The surface our binder covers is largely helical, with acidic and basic side chains set among hydrophobic ones. It belongs to a DUF507 family protein from Ignavibacteriota. Every structure and outcome you will meet here is computed, and none comes from an assay.

Here is the target: MKLVFNLEDKVSILLGEKSVNSNVIKSLEEELEFNEELRNEYFVQKTIKSLLKKRLKISFSTDERRKELLKKIYLEKLSNK

And here is our starting antibody Fv: VH: QVQLQESGAELVRPGASVKLSCKASGYTFTDYIINWVKQRPGQGLEWIGNIIFGNGNTNYNQKFKDKATLTVDKSSNTAYIQLSSPTSEDSAVYYCTRQGPVRFYWGQGTTLTVSA VL: DIQLTQSPALMSASPGEKVTMTCSASSSVDSVYWYQQKPRSSPKPWIYLTNRLESGVPARFSGSGSGTSYSLTISSMEAEDAATYYCQQVDGFYITFGGGTKLELK

The predicted pose of the binder on its target:
């Protein structure tokens, strides 16, 4: 039985959230170079993860900090275009 | 497999504008980023700036904003750095590096010598 | 701007010694990249995303860290490891390099 990774699984593997063989990780890193859909989703999820990590370190955030985080994610996606 | 080929070594007189090139080969998408890095003999690495191939937008280290101009030619997958009014302080190796999603790919470097 | 401070600037190690060098960021970053450079050579990508070794890098090398504190470790020094090591970070579109750690064979 052949396992096929969907988009969400590929991103989870690339982010280190699933334990897999290093050859699978390397293959997915190569796919990021030519698969625009995977690349965009990886960037979005990596950015969200990074911003949430900073938020948890600060402990509690206000609604204004949530808005600021969402604006930062949006602007970074636009700039990477 | 992505490769970066930089232009050959240059010897210029002070004040003579110079333009160095960095050609990407292999499969690449048009919205990738090319960074330029300077290293003087015996010194560390300095980031000069970058350019986004897809839209031509640039970001500069403020130290270099009046020295360097970054451009691209999308049809040839070539990035350029132009150095205005070179002085001996500009004598260095200039590297281009393609910023991938997870890692960086480096050119071999171009040595620029500005005669005294 | 995020500044990267590498420590020490210069160090020596005998063959077989454990080597650890650090890269401190002025504010939190997501990851760092490490480069090895030998005299008259271009920098070689060495470690990416904090702890992933580039192809061909010996297993005695490792990277670790998070937030503002990162390190490169050589579990057992070998003569060929003598080089200058640079750390690098990316913050949005802006890149900074550390000043380097020169590792010499004692």
């Amino acid at each position: 039985m052949k396992l096929v990774f969907n988009l969400e699984d590929k991103v989870s593997i690339l982010l280190g959230e699933k334990s897999v063989n290093s050859n699978v990780i390397k293959s997915l890193e190569e796919e990021l170079e030519f698969n625009e859909e995977l690349r965009n989703e990886y960037f979005v999820q990596k950015t969200i993860k990074s911003l949430l990590k900073k938020r948890l370190k600060i402990s509690f955030s206000t609604d204004e900090r949530r808005k600021e985080l969402l604006k930062k994610i949006y602007l970074e996606k636009l700039s990477n275009k | 497999q992505v490769q970066l080929q930089e232009s050959g070594a240059e010897l210029v007189r002070p004040g003579a504008s110079v333009k160095l090139s960095c050609k990407a080969s292999g499969y690449t998408f048009t919205d990738y980023i090319i960074n330029w890095v300077k290293q003087r003999p015996g010194q560390g690495l300095e980031w000069i700036g970058n350019i986004i191939f897809g839209n031509g937008n640039t970001n500069y280290n403020q130290k270099f904003k009046d020295k360097a101009t970054l451009t691209v030619d999308k049809s040839s997958n070539t990035a350029y750095i132009q150095l205005s009014s070179p002085t001996s302080e500009d004598s260095a190796v200039y590297y281009c590096t393609r910023q991938g999603p997870v890692r960086f790919y480096w050119g071999q470097g171009t040595t620029l010598t500005v005669s005294a | 701007d995020i500044q990267l401070t590498q420590s020490p600037a210069l160090m020596s190690a005998s063959p077989g010694e454990k080597v650890t060098m650090t890269c401190s960021a002025s504010s939190s970053v997501d990851s760092v990249y490490w480069y090895q450079q030998k005299p008259r050579s271009s920098p070689k990508p060495w470690i990416y995303l904090t702890n992933r070794l580039e192809s061909g890098v010996p297993a005695r090398f490792s990277g670790s860290g998070s937030g503002t504190s990162y390190s490169l470790t050589i579990s057992s020094m070998e003569a060929e490891d003598a080089a200058t090591y640079y750390c690098q970070q990316v913050d949005g579109f802006y890149i900074t390099f550390g000043g380097g750690t020169k590792l010499e064979l004692k």

Numbering is sequential along each chain. I label binder residues heavy or light; residues without that label are the target's.

## Step 1: CDR-H1

According to the prediction, heavy Phe29Gln makes the binder better at holding the target. Neither side chain makes a steady target contact, so the contacts don't explain the gain. The glutamine enters our working design, the best so far.

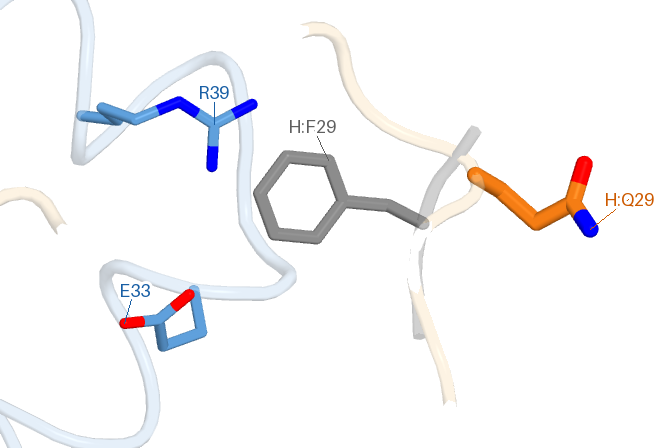
Heavy Phe29Gln, with the old side chain gray, the new one orange, and target Glu33 and Arg39 blue. In every panel, a dashed line is a polar contact in that particular model; only those that persist from model to model count as bonds in the text.

## Step 2: CDR-H3

The heavy Pro101Gln form is predicted to perform worse than the working design. The proline nestles against Leu32, Glu33, Arg39 and Phe43, whereas the variant cannot be placed reliably. A flexible, polar side chain probably replaces neither the ring's compact fit nor its restraint on the loop.

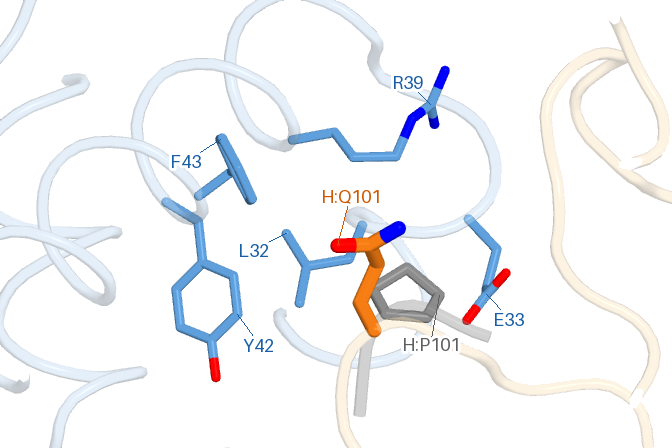
Heavy Pro101Gln with target Leu32, Glu33, Arg39 and Phe43.

## Step 3: CDR-L2

Light Arg52Gln greatly weakens the modelled association. The arginine does two jobs, hydrogen-bonding to the Leu14 backbone and forming a salt bridge with Glu29. The variant's position is uncertain, but glutamine, shorter and neutral, is unlikely to do both. We keep arginine.

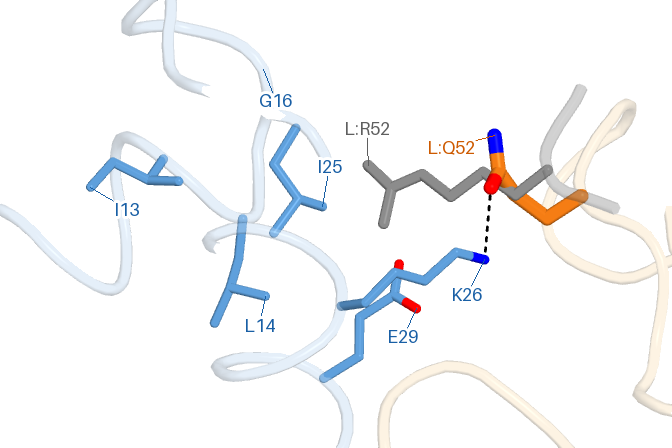
Light Arg52Gln with target Leu14, Ile25 and Glu29.

## Step 4: Both chains

Next come heavy Asp31Asn, Ile33Tyr and Val102Ile with light Tyr94Phe, and the result is a looser predicted binder, without a dependable pose. Of the original residues, only heavy Val102 is closely engaged, resting on Glu29 and Tyr42. Isoleucine may crowd that spot, though we cannot separate the substitutions.

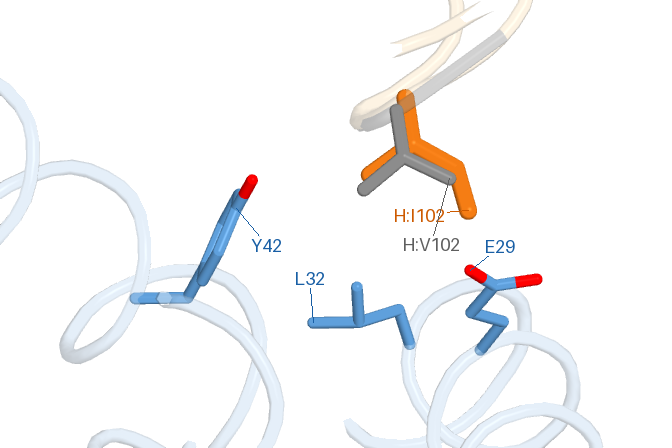
Heavy Val102Ile with target Glu29, Leu32 and Tyr42.

## Step 5: CDR-L2

Light Arg52Ile makes computed binding much weaker. No clear pose emerges, but a hydrocarbon side chain can supply neither the hydrogen bond to Leu14 nor the charge for Glu29, which likely explains the drop.

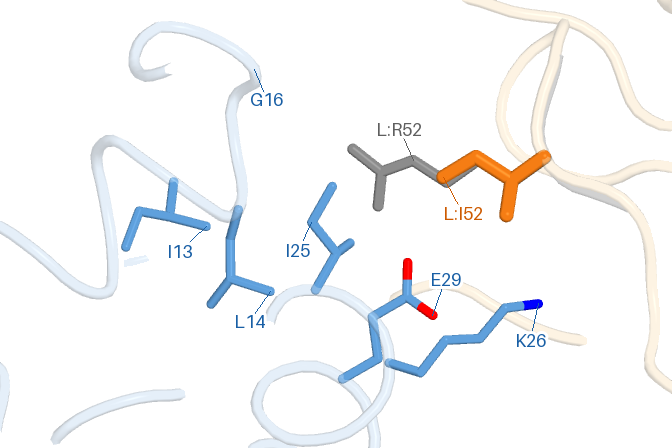
Light Arg52Ile, overlaid on the earlier pose, with target Leu14 and Glu29.

## Step 6: Three loops

Heavy Gly54Ser and Tyr105Leu with light Arg52Asn and Leu53Met are a large predicted loss for binding. Beyond removing the arginine, this set takes away heavy Tyr105, which hydrogen-bonds to Glu33. Either could matter, and the new arrangement is too uncertain to tell us.

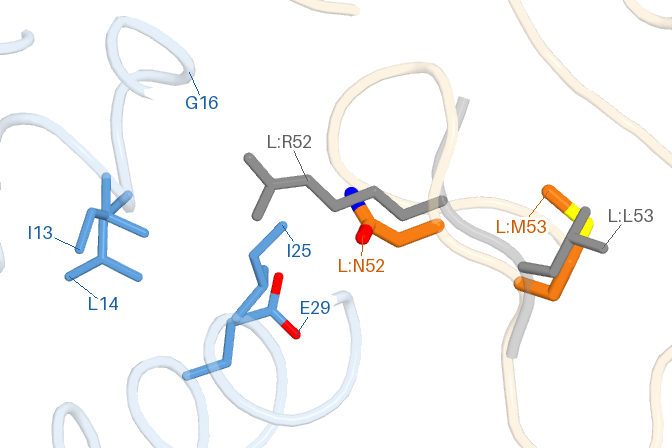
Light Arg52Asn and Leu53Met with target Leu14, Ile25 and Glu29.

## Step 7: CDR-H2

By the prediction, heavy Asn55Arg leaves the binder no better or worse at holding the target. Asparagine grazes Ser79; arginine grazes Leu78 and Ser79. At this edge of the interface, the added charge apparently finds no partner, and we retain asparagine.

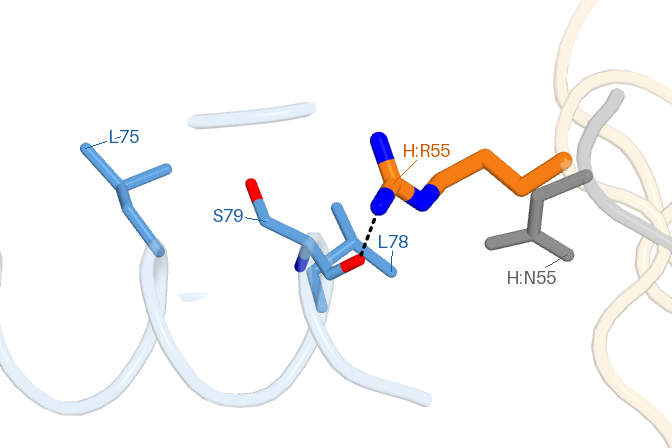
Heavy Asn55Arg with target Leu75, Leu78 and Ser79.

## Step 8: Four loops

The form carrying heavy Asp31Lys and light Ser28Pro, Arg52Thr and Asp91Gly is expected to perform far worse than the working design. We get no trustworthy pose. Three of the replaced residues only brush the target, so suspicion falls on losing light Arg52, whose reach and charge threonine lacks.

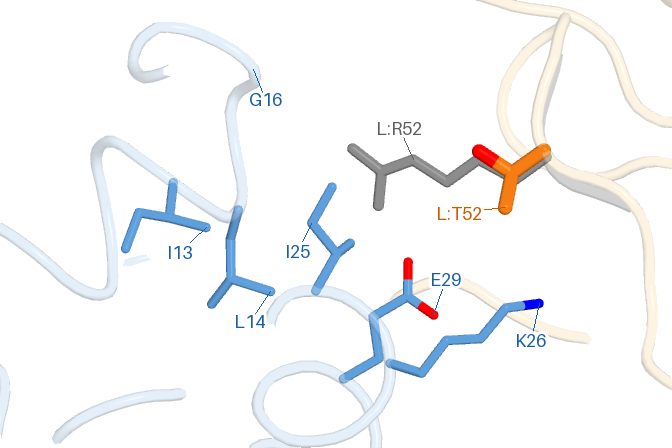
Light Arg52Thr, overlaid on the earlier pose, with target Leu14 and Glu29.

## Step 9: Loops and framework

Heavy Pro101Phe with light Tyr48Phe and Arg52Lys sharply weakens the computed association, leaving the pose unresolved. Each substitution has a plausible cost. The proline gives way to a bulky ring, and light Tyr48 loses the hydroxyl available for its hydrogen bond to Glu29. Lysine keeps the positive charge but lacks arginine's branched head, which can serve two partners.

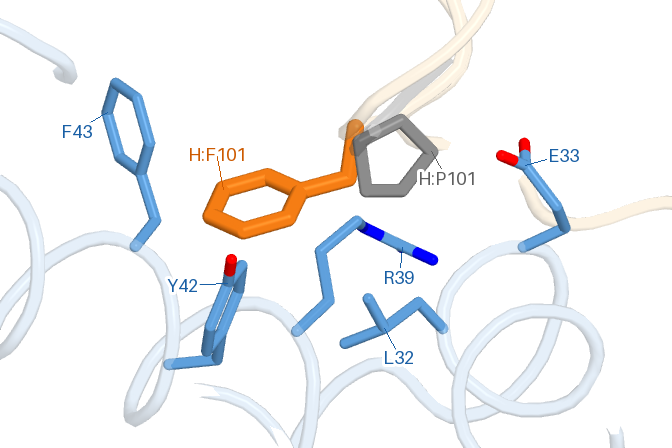
Heavy Pro101Phe with target Leu32, Arg39, Tyr42 and Phe43.

## Step 10: Loops and framework

Now we evaluate heavy Ile33Met with light Tyr48Asp and Phe93Glu, and the modelled binder is much looser. Only light Tyr48 has steady contacts beforehand, lying against Glu29 and hydrogen-bonding to it. Aspartate there might repel the glutamate, although we have no firm pose to check.

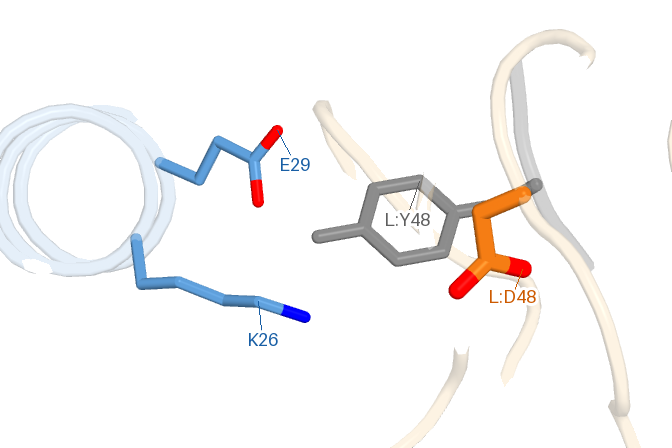
Light Tyr48Asp, overlaid on the earlier pose, with target Lys26 and Glu29.

## Step 11: Three loops

Heavy Tyr32Phe and Phe53Lys with light Ser31Asp make predicted binding stronger. Neither heavy position contacts the target steadily, before or after. Light Asp31, however, forms a salt bridge with Lys46, where serine had no lasting partner. That pairing is a plausible contributor, though it is not tested alone. All three substitutions carry forward.

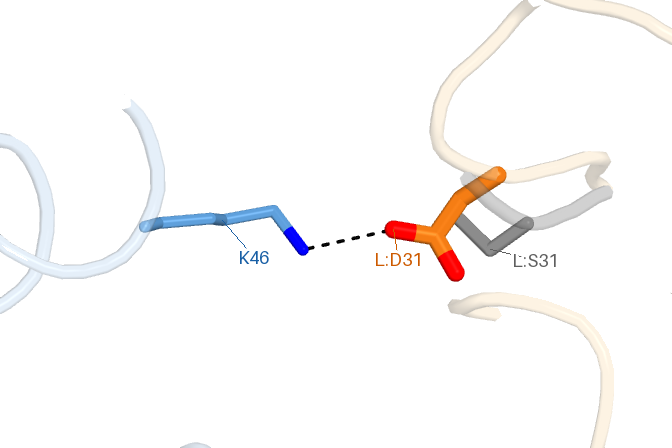
Light Ser31Asp with target Lys46.

## Step 12: Both chains

Heavy Arg98Lys with light Asp30Gln and Arg52Trp is a large loss for computed binding. Every replaced residue has a polar role: heavy Arg98 pairs with Glu33, light Asp30 hydrogen-bonds to Ser50, and light Arg52 links Leu14 and Glu29. With three changes and no settled pose, we cannot apportion the damage.

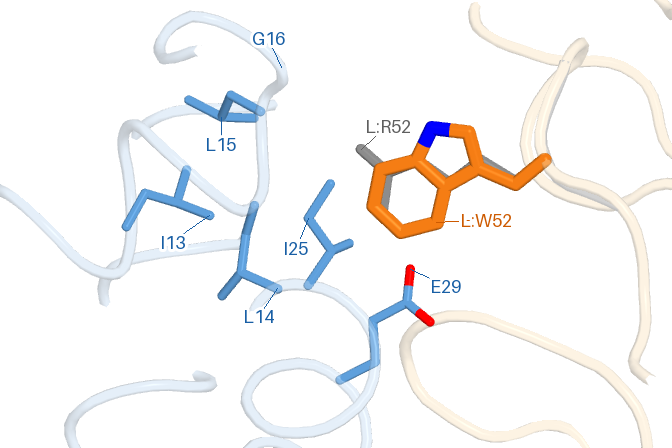
Light Arg52Trp, overlaid on the earlier pose, with target Leu14, Ile25 and Glu29.

## Step 13: Three loops

According to the prediction, heavy Gln29Phe, Gly100Ser and Val102Thr with light Asp31Ser make the binder far worse at holding the target. Its placement is unclear. Serine gives up the Lys46 salt bridge, while threonine puts a hydroxyl where valine meets Glu29 and Tyr42. Both may contribute, and the working design stands.

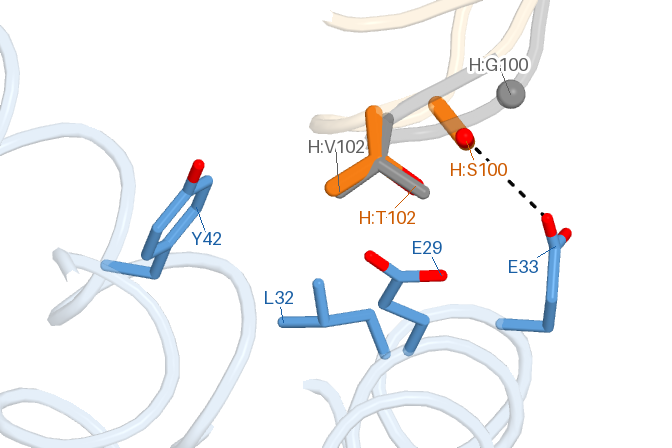
Heavy Val102Thr and Gly100Ser with target Glu29, Leu32, Glu33 and Tyr42.

## Step 14: CDR-H1 and CDR-H3

The form with heavy Gln29Phe, Ile34Met, Gln99Glu and Tyr105Asn is predicted to perform better than the working design. None of the new side chains touches the target steadily, and the hydrogen bond from heavy Tyr105 to Glu33 disappears. But the pose shifts: heavy Asp31 gains a salt bridge with Arg39, and heavy Phe32 settles against that same arginine.

The benefit may therefore be indirect, and no single substitution can claim it. We keep all four, which undoes the substitution from our first step.

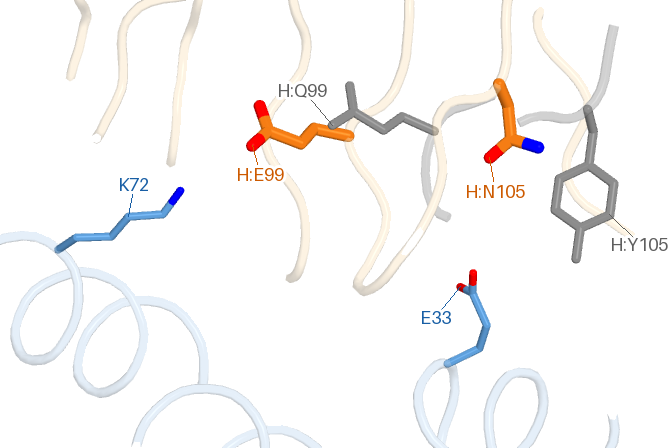
Heavy Gln99Glu and Tyr105Asn with target Glu33 and Lys72.

## Step 15: CDR-H3

Heavy Pro101Ile greatly weakens the modelled association. Isoleucine still meets Leu32 and Arg39, trading Glu33 for Tyr42 and Phe43, but heavy Phe32 loses its contact with Arg39. Taken with the glutamine result, this suggests that proline's shape and backbone restraint matter more than hydrophobicity alone.

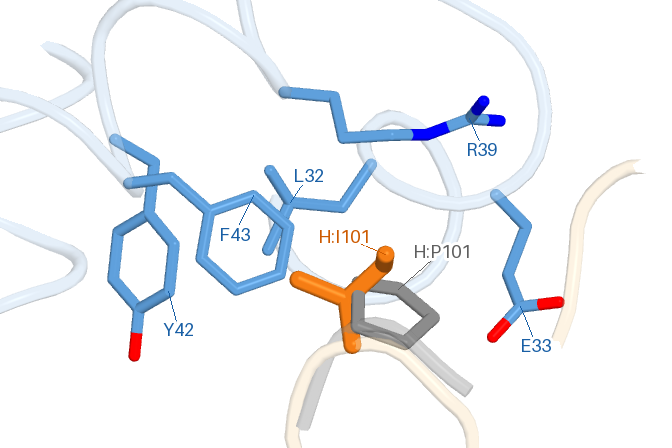
Heavy Pro101Ile with target Leu32, Arg39, Tyr42 and Phe43.

## Step 16: CDR-L2

Here the substitution is light Arg52Leu, and the result is a much looser predicted binder. Leucine merely skims Glu29, and both the salt bridge and the Leu14 backbone hydrogen bond are gone. The site appears to need arginine's polar tip, so we leave it in place.

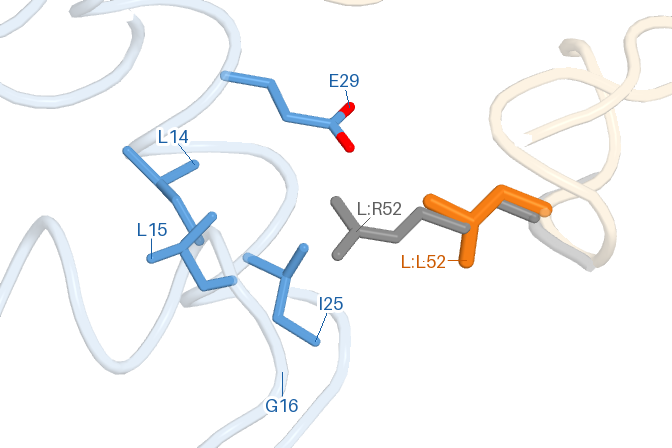
Light Arg52Leu with target Leu14, Ile25 and Glu29.

## What this target wants

The best design comes from step 14, and its predicted binding is far better than the starting antibody's. It carries heavy Tyr32Phe, Ile34Met, Phe53Lys, Gln99Glu and Tyr105Asn, plus light Ser31Asp.

Here is its sequence: VH: QVQLQESGAELVRPGASVKLSCKASGYTFTDFIMNWVKQRPGQGLEWIGNIIKGNGNTNYNQKFKDKATLTVDKSSNTAYIQLSSPTSEDSAVYYCTREGPVRFNWGQGTTLTVSA VL: DIQLTQSPALMSASPGEKVTMTCSASSSVDDVYWYQQKPRSSPKPWIYLTNRLESGVPARFSGSGSGTSYSLTISSMEAEDAATYYCQQVDGFYITFGGGTKLELK

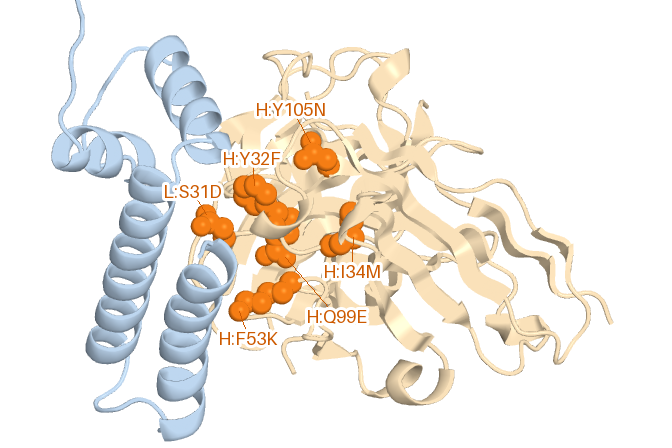
The whole final complex, with the target pale blue, the binder pale orange, and side chains that differ from the start as orange spheres.

The modelled interface is only moderately certain, but the predictions favor matching the target's charges around a compact nonpolar center. The best-supported choice is light Arg52, spanning Glu29 and the Leu14 backbone. Light Tyr48 and heavy Arg103 also engage Glu29, while heavy Arg98 pairs with Glu33. Acidic side chains answer the basic residues, light Asp31 at Lys46 and heavy Asp31 at Arg39, and light Asp30 hydrogen-bonds to Ser50.

For packing, the predictions favor heavy Pro101 against Leu32, Glu33 and Arg39. On less direct evidence, they also favor heavy Val102 against Glu29 and Tyr42, and heavy Phe32 against Glu33 and Arg39. They caution against an acid in place of light Tyr48, though that was tried only in combination. Most clearly, they argue against larger side chains in place of heavy Pro101 and neutral ones in place of light Arg52.